# Side-chain changes in a nanobody against the ribonuclease P protein component

The target is the ribonuclease P protein component from Gammaproteobacteria.

Target sequence: MRPFAFPKTRRLLNAQQVQGVFDNVDCKQGGKYFTLLSRSSENAESRLGIIVAKRHVKTAVKRNAIKRRIRDTFRHAVGGDNSRQISFDVIVLAKASCAGLQKQDISAELNRQWLKLLKKREARSKP

Starting nanobody (numbered sequentially, not by an antibody scheme): QVQLVESGGGLVQPGRSLRLSCAASGYTDDIYREAWYRQAPGKQRELVASIFDDDLIYYADSVKGRFTISRDNGKNTVYLQMNSLKPEDTAVYYCNVGIGEYWGQGTQVTVSS

A model of the two together, with the target as the first chain:
Amino acid sequence: MRPFAFPKTRRLLNAQQVQGVFDNVDCKQGGKYFTLLSRSSENAESRLGIIVAKRHVKTAVKRNAIKRRIRDTFRHAVGGDNSRQISFDVIVLAKASCAGLQKQDISAELNRQWLKLLKKREARSKP
Amino acid sequence: QVQLVESGGGLVQPGRSLRLSCAASGYTDDIYREAWYRQAPGKQRELVASIFDDDLIYYADSVKGRFTISRDNGKNTVYLQMNSLKPEDTAVYYCNVGIGEYWGQGTQVTVSS
Repeated sequence: MRPFAFPKTRRLLNAQQVQGVFDNVDCKQGGKYFTLLSRSSENAESRLGIIVAKRHVKTAVKRNAIKRRIRDTFRHAVGGDNSRQISFDVIVLAKASCAGLQKQDISAELNRQWLKLLKKREARSKP
Repeated sequence: QVQLVESGGGLVQPGRSLRLSCAASGYTDDIYREAWYRQAPGKQRELVASIFDDDLIYYADSVKGRFTISRDNGKNTVYLQMNSLKPEDTAVYYCNVGIGEYWGQGTQVTVSS
């Protein structure tokens, strides 16, 4: 169907996997609204973890909306294994400032951050 | 930018409990994760527990079921409840916050009969 599907192989599924990224960040990208922490991995596909803290975004509705945008933009910007030679794990941390953005502005900012992250990681993987 | 103060360490007998506290001050809006590490003499520092917001908590295998990490957002304080303490839990315990850049000074826990 789609290289943009979100199966378990594209997700960080537990605290141990998330903690592994925090311990081993090798490429960081961020701006006013989001921070992206990433590390190279040997998995077939890049994997996403999401942190939208309750103390930053107070309502579950807003947190879920932001999470959906993070997942959607990741699926499209960071394709499956056929789009990359070197996979990475990434955690997206949402800052409090993103709570005031409209959905299209959230997606635009995330796509900008994905592009910047991918460019940084491509530079790292070239000899 | 963030200052961390640990407390609650001490000398206790095996099987007893201790509760560690780590109070954060300064600019705390960028804290996404709080963690406890420990370092025993002659050993490398190891992660004990992490809390990433209320929904995701990590424990090292050696402490699962005995230790509980928790947070009081109103006091900017993270806790480590340590039950059923063993001699191998003896170490200096450090809190670590943010994306890993802020460390406390450490508090000694000694478990000995």

Every structure and binding outcome here comes from computation, and none has been measured.

## p.Leu56Glu

The expectation is that p.Leu56Glu, in CDR2, greatly weakens binding. The binder's leucine rests against target Ala15 and Val18, whereas the variant finds no reliable pose. A carboxylate probably cannot repay the cost of shedding water beside these nonpolar side chains.

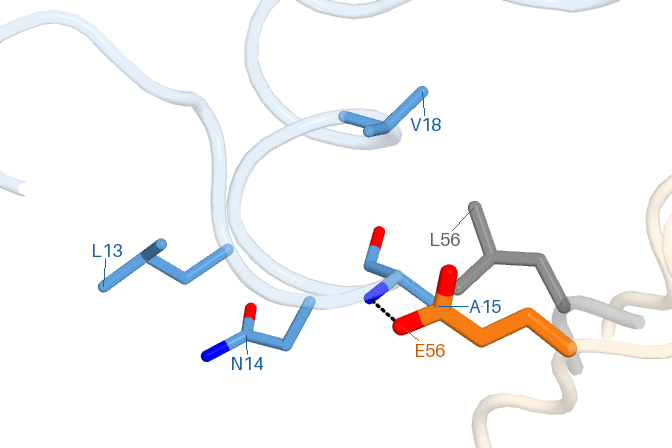
The p.Leu56Glu change near target Ala15 and Val18, with the old side chain gray, the new one orange and target residues blue. These views use one predicted model apiece and draw its polar contacts as dashes; some don't hold up in repeat predictions, and the text doesn't count them.

## p.Glu34Trp

For binding to the target, p.Glu34Trp in CDR1 is predicted to be detrimental. Glutamate forms a salt bridge with target Arg55, while tryptophan makes no lasting contact. The bulky ring apparently offers nothing in return for the lost charge pair.

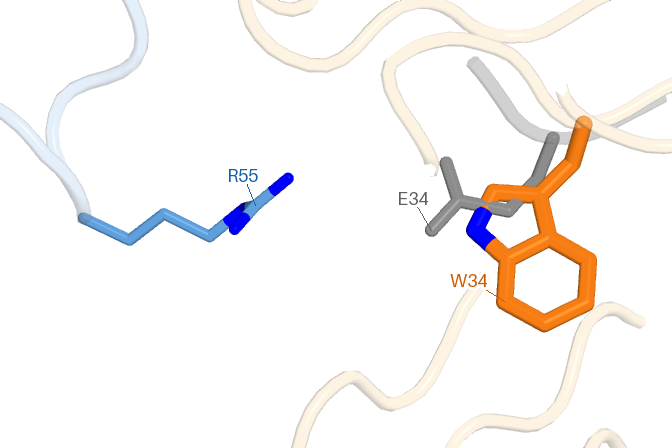
The p.Glu34Trp change with target Arg55.

## p.Tyr32Phe

With p.Tyr32Phe in CDR1, the target is expected to find the binder a tighter partner. The ring keeps its contacts with target His56 and Leu93 and adds Ala94 and Lys95. Removing the hydroxyl plausibly lets it settle more closely against this surface. This variant becomes the baseline.

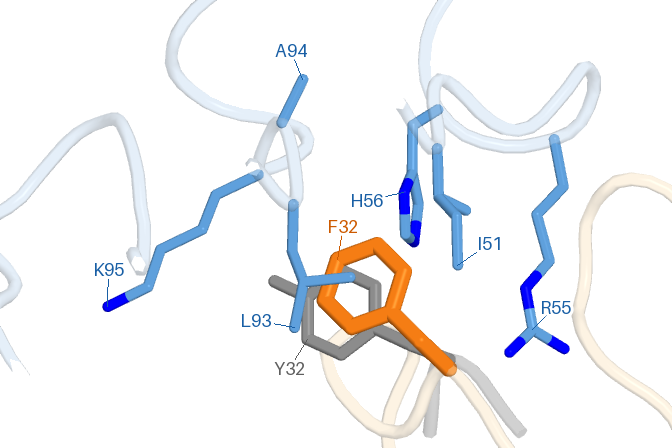
The p.Tyr32Phe change among target His56, Leu93, Ala94 and Lys95.

## p.Asp29Ala

The prediction is that p.Asp29Ala, in CDR1, leaves binding about the same. Both residues hydrogen-bond to target His56 through the backbone, which likely makes the side chain dispensable. The baseline keeps aspartate.

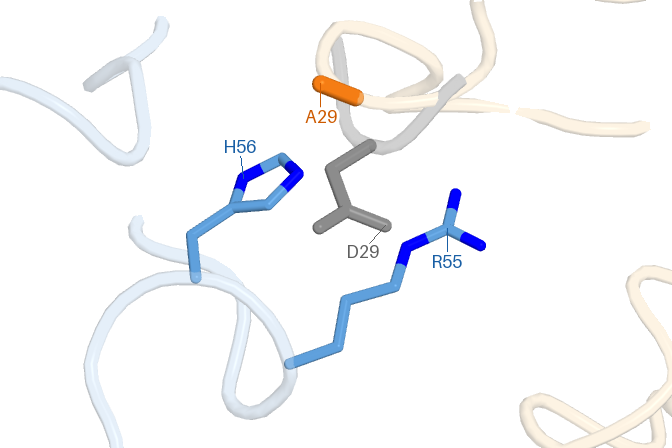
The p.Asp29Ala change near target Arg55 and His56.

## p.Tyr58Ser

In the model, p.Tyr58Ser in CDR2 is strongly detrimental to binding. Tyrosine lies against target Gln16 and Gln19, but serine reaches only Ala15. A new hydrogen bond from binder Tyr37 to target Asp23 does not seem to compensate for losing the ring's broad face.

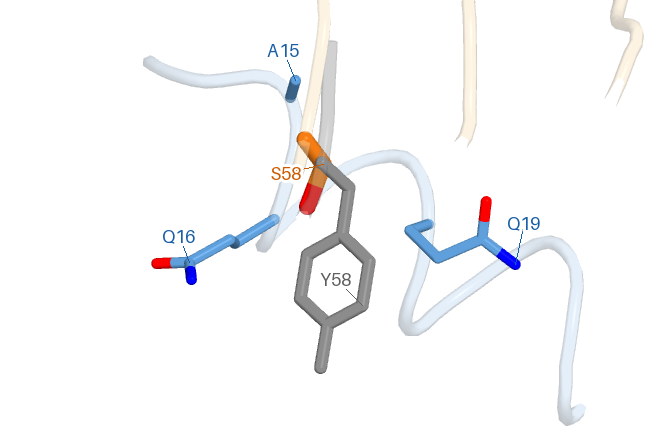
The p.Tyr58Ser change beside target Ala15, Gln16 and Gln19.

## p.Phe32Tyr, p.Ser50Thr and p.Ile99Ser

If p.Phe32Tyr, p.Ser50Thr and p.Ile99Ser are introduced together, the binder is predicted to be a much looser partner. The restored tyrosine loses target Ala94. In CDR2, threonine preserves the hydrogen bond to target Gln19, but binder Arg33 loses its own bond to that residue. In CDR3, serine still touches target Leu37 and exchanges packing against Lys28 for a hydrogen bond. Tyrosine is already known to be less favored at position 32, but the other changes' shares cannot be separated.

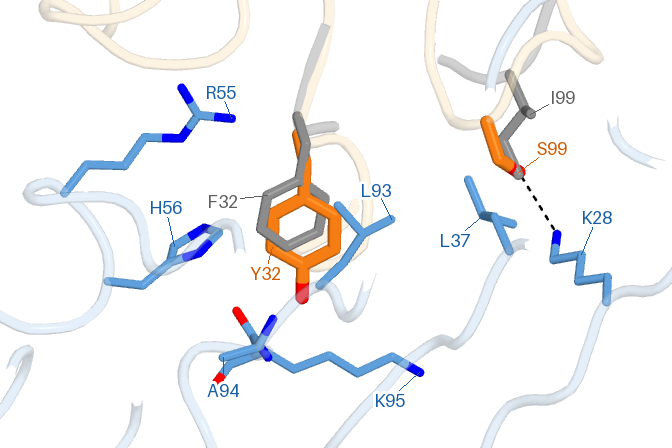
The p.Phe32Tyr and p.Ile99Ser changes with target Lys28, Leu37, His56 and Leu93.

## p.Ile99Lys

The model suggests that p.Ile99Lys leaves binding essentially unchanged. Isoleucine contacts target Lys28 and Leu37; lysine instead leans on Phe22, with its charge near the like-charged Lys28. Elsewhere, binder Asp54 gains a salt bridge to target Lys54 while binder Asp53 loses one to target Arg55. Gains and losses may cancel, and the baseline stands.

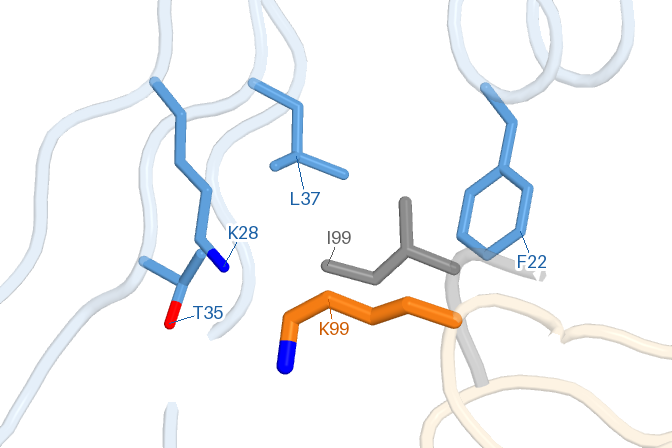
The p.Ile99Lys change among target Phe22, Lys28 and Leu37.

## p.Ser50Glu

For predicted binding, p.Ser50Glu is highly unfavorable. Serine hydrogen-bonds to target Gln19, and with glutamate no dependable pose emerges. The longer, charged side chain may crowd a site where several binder residues converge.

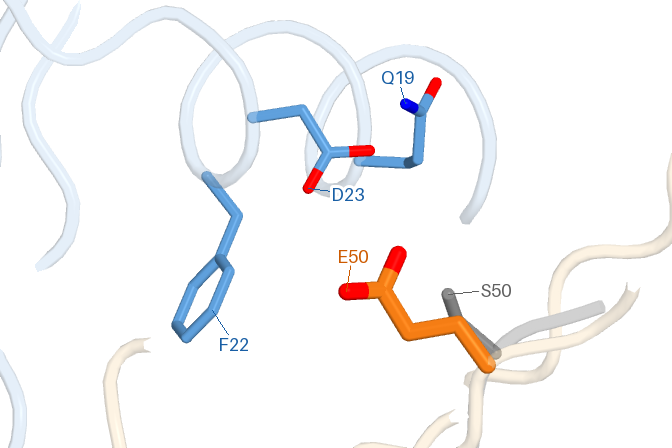
The p.Ser50Glu change near target Gln19, Phe22 and Asp23.

## p.Asp29Gly, p.Ile57Glu and p.Tyr58Phe

Given p.Asp29Gly, p.Ile57Glu and p.Tyr58Phe, the binder is expected to hold the target more loosely. Glycine loses the backbone bond to target His56, although binder Asp30 picks up His56 and Ala96. CDR2 position 57 only grazes target Ala15 with either side chain, and phenylalanine covers target Ala15, Gln16 and Gln19. The contacts single out no cause.

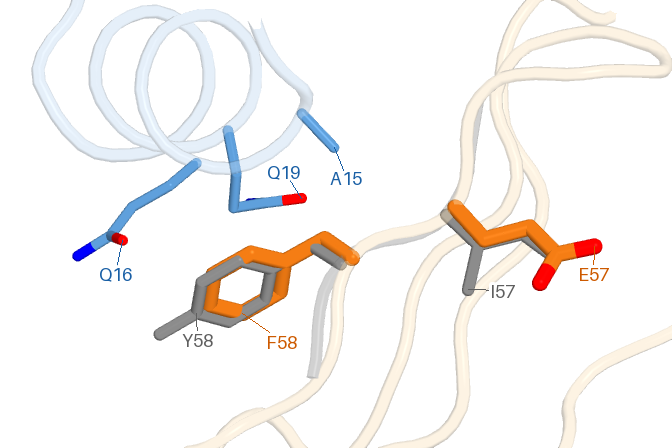
The p.Tyr58Phe and p.Ile57Glu changes beside target Ala15, Gln16 and Gln19.

## p.Asp53Tyr

The calculation indicates that p.Asp53Tyr, in CDR2, weakens binding. Tyrosine still touches target Ala53, but replaces the salt bridge to target Arg55 with packing and a hydrogen bond. Binder Asp29 and Ile31 lose their backbone bonds to target His56 and Arg55, suggesting that the large ring displaces neighboring CDR1.

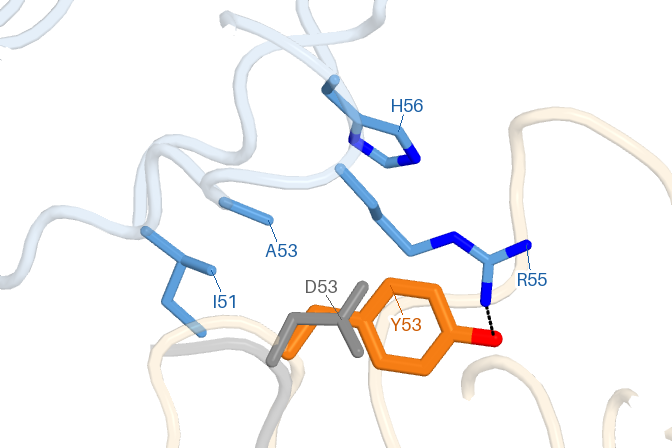
The p.Asp53Tyr change among target Ile51, Ala53, Arg55 and His56.

## p.Leu56Phe

For binding, p.Leu56Phe is computed to be unfavorable. The ring keeps target Val18 but trades Ala15 for Asn14, and binder Asp53 loses its salt bridge to target Arg55. Taken with the glutamate variant, this suggests that the site rewards leucine's shape as well as its nonpolar character.

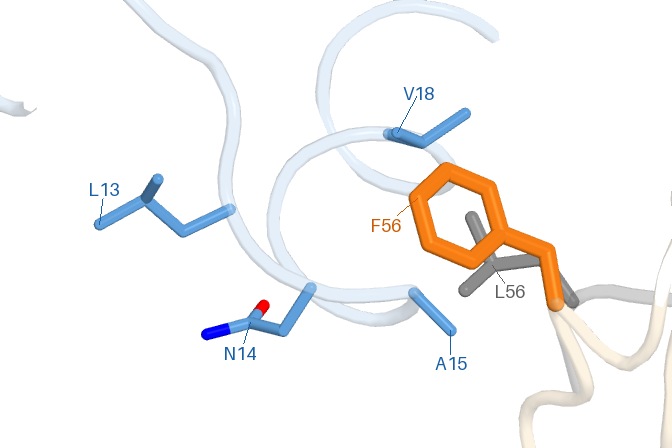
The p.Leu56Phe change near target Asn14, Ala15 and Val18.

## p.Ile31Val, p.Asp53Leu and p.Asp54Trp

With p.Ile31Val in CDR1 and p.Asp53Leu and p.Asp54Trp in CDR2, the target is predicted to meet a far looser partner. In the baseline, binder Ile31 makes a backbone bond to target Arg55, and the two aspartates pair with target Arg55 and Lys67, respectively. The variant has no trustworthy pose. Added bulk and lost charge are both plausible causes, and no one change can be blamed.

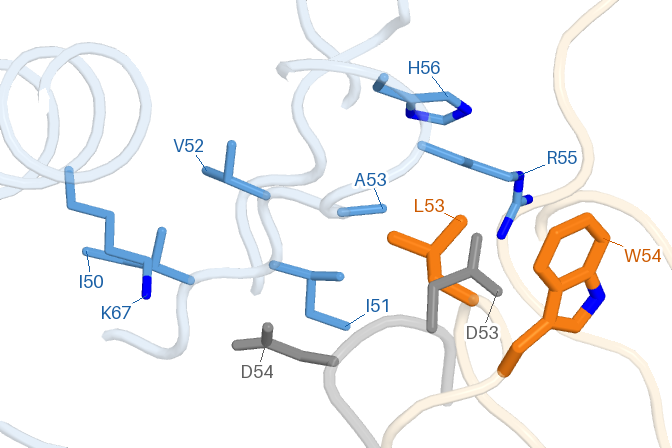
The p.Asp53Leu and p.Asp54Trp changes with target Ala53, Arg55 and Lys67.

## p.Asp30Leu

The forecast is that p.Asp30Leu, in CDR1, sharply weakens binding. Aspartate only brushes target His56, Lys95 and Ala96, and leucine makes no consistent contact. Such slight contacts do not explain the size of the effect, though a negative charge may suit this basic neighborhood.

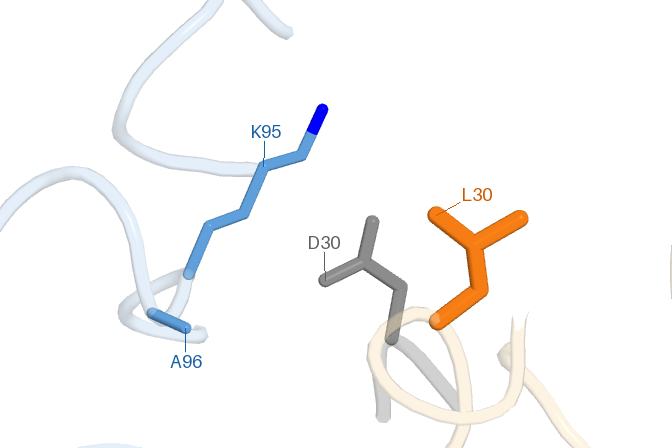
The p.Asp30Leu change near target Lys95 and Ala96.

## p.Gly100Lys

For binding to the target, p.Gly100Lys in CDR3 is modelled as beneficial. Glycine has no stable contact, while lysine just reaches target Asp23. Elsewhere, binder Asp29 exchanges its bond to target His56 for a salt bridge with Lys95, and binder Asp53 loses its bridge to target Arg55. The gain may reflect this rearrangement as much as attraction to Asp23. The variant becomes the baseline.

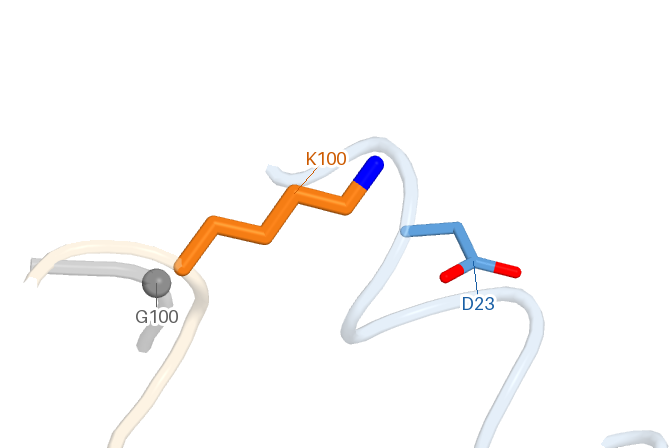
The p.Gly100Lys change with target Asp23.

## p.Asp53Ala, p.Asp54Asn and p.Ile99Val

If p.Asp53Ala, p.Asp54Asn and p.Ile99Val are combined, the binder is predicted to be a tighter partner. Alanine makes only light contact around target Ala53, where aspartate had packed. Asparagine rests on target Ile51, whereas its predecessor merely skimmed Lys54. Valine retains isoleucine's contacts with target Phe22, Val25 and Leu37.

Binder Phe32 also reaches target Ile51, and binder Asp30 engages target His56 and the Ala96 backbone. Removing two charges may ease the approach to the nonpolar Ile51, but the credit belongs to the set. All three changes enter the baseline.

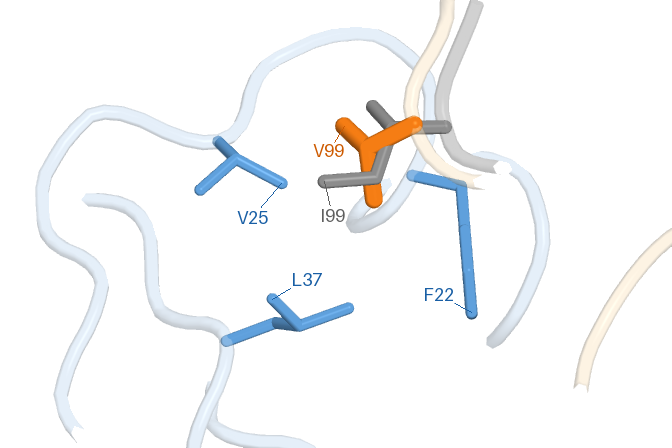
The p.Ile99Val change among target Phe22, Val25 and Leu37.

## p.Asp29Glu, p.Asp30Lys and p.Arg33Glu

The expectation is that p.Asp29Glu, p.Asp30Lys and p.Arg33Glu, all in CDR1, together weaken binding severely. The binder adopts a different pose. Position 29 moves from the edge of target Lys95 to Asp81, position 30 leaves target His56 and Ala96 for glancing contact around Gly80, and position 33 abandons target Gln19 and Phe22 for Leu115. The two charge reversals may undermine the original site, but neither is tested alone.

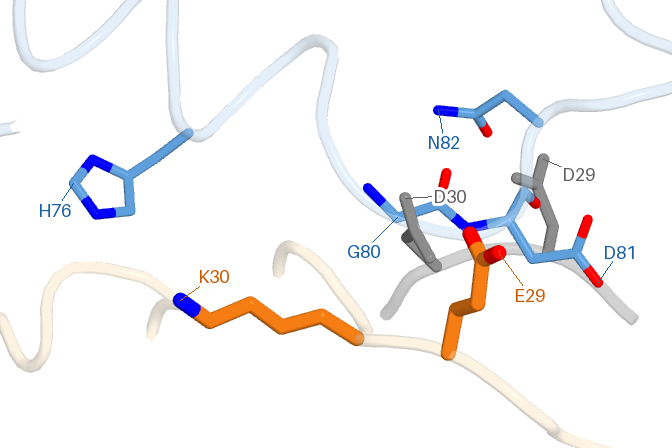
The p.Asp30Lys and p.Asp29Glu changes near target Gly80 and Asp81, with the baseline binder superposed on the variant's pose.

## The resulting design

The best design carries p.Tyr32Phe, p.Asp53Ala, p.Asp54Asn, p.Ile99Val and p.Gly100Lys. It is predicted to bind far better than the starting nanobody, with a confidently modelled interface.

Final sequence: QVQLVESGGGLVQPGRSLRLSCAASGYTDDIFREAWYRQAPGKQRELVASIFANDLIYYADSVKGRFTISRDNGKNTVYLQMNSLKPEDTAVYYCNVGVKEYWGQGTQVTVSS

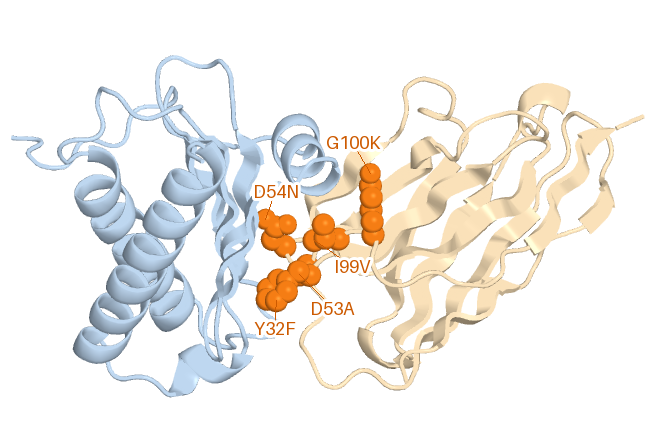
The whole final complex, with the target pale blue, the binder pale orange and side chains that differ from the start as orange spheres.

## What this target asks of a binder

Along the target helix bearing Ala15, Val18, Gln19 and Phe22, the predictions favor leucine at binder position 56, a broad ring at 58 and a small hydrogen-bonding serine at 50. Binder Phe52 and Arg33 also contact this helix, though neither is varied alone.

Against target Ile51, His56 and Leu93 to Ala96, they favor phenylalanine over tyrosine at binder position 32, and aspartate at 30. The binder's Ile31 backbone and framework Arg71 and Asn73 engage target Arg55. Binder Glu34 is preferred to tryptophan, although its salt bridge is absent from the final model.

In CDR3, lysine at 100 is favored and ends up hydrogen-bonded to the backbone of target Asp23. Binder Ala53, Asn54 and Val99 are supported only as a group, while positions 29 and 99 each tolerate a very different side chain.

The predictions argue against glutamate at binder position 50 or 56, an aromatic ring at 34, 53 or 56, serine at 58, leucine at 30, and the combined change that reverses the charges at 30 and 33.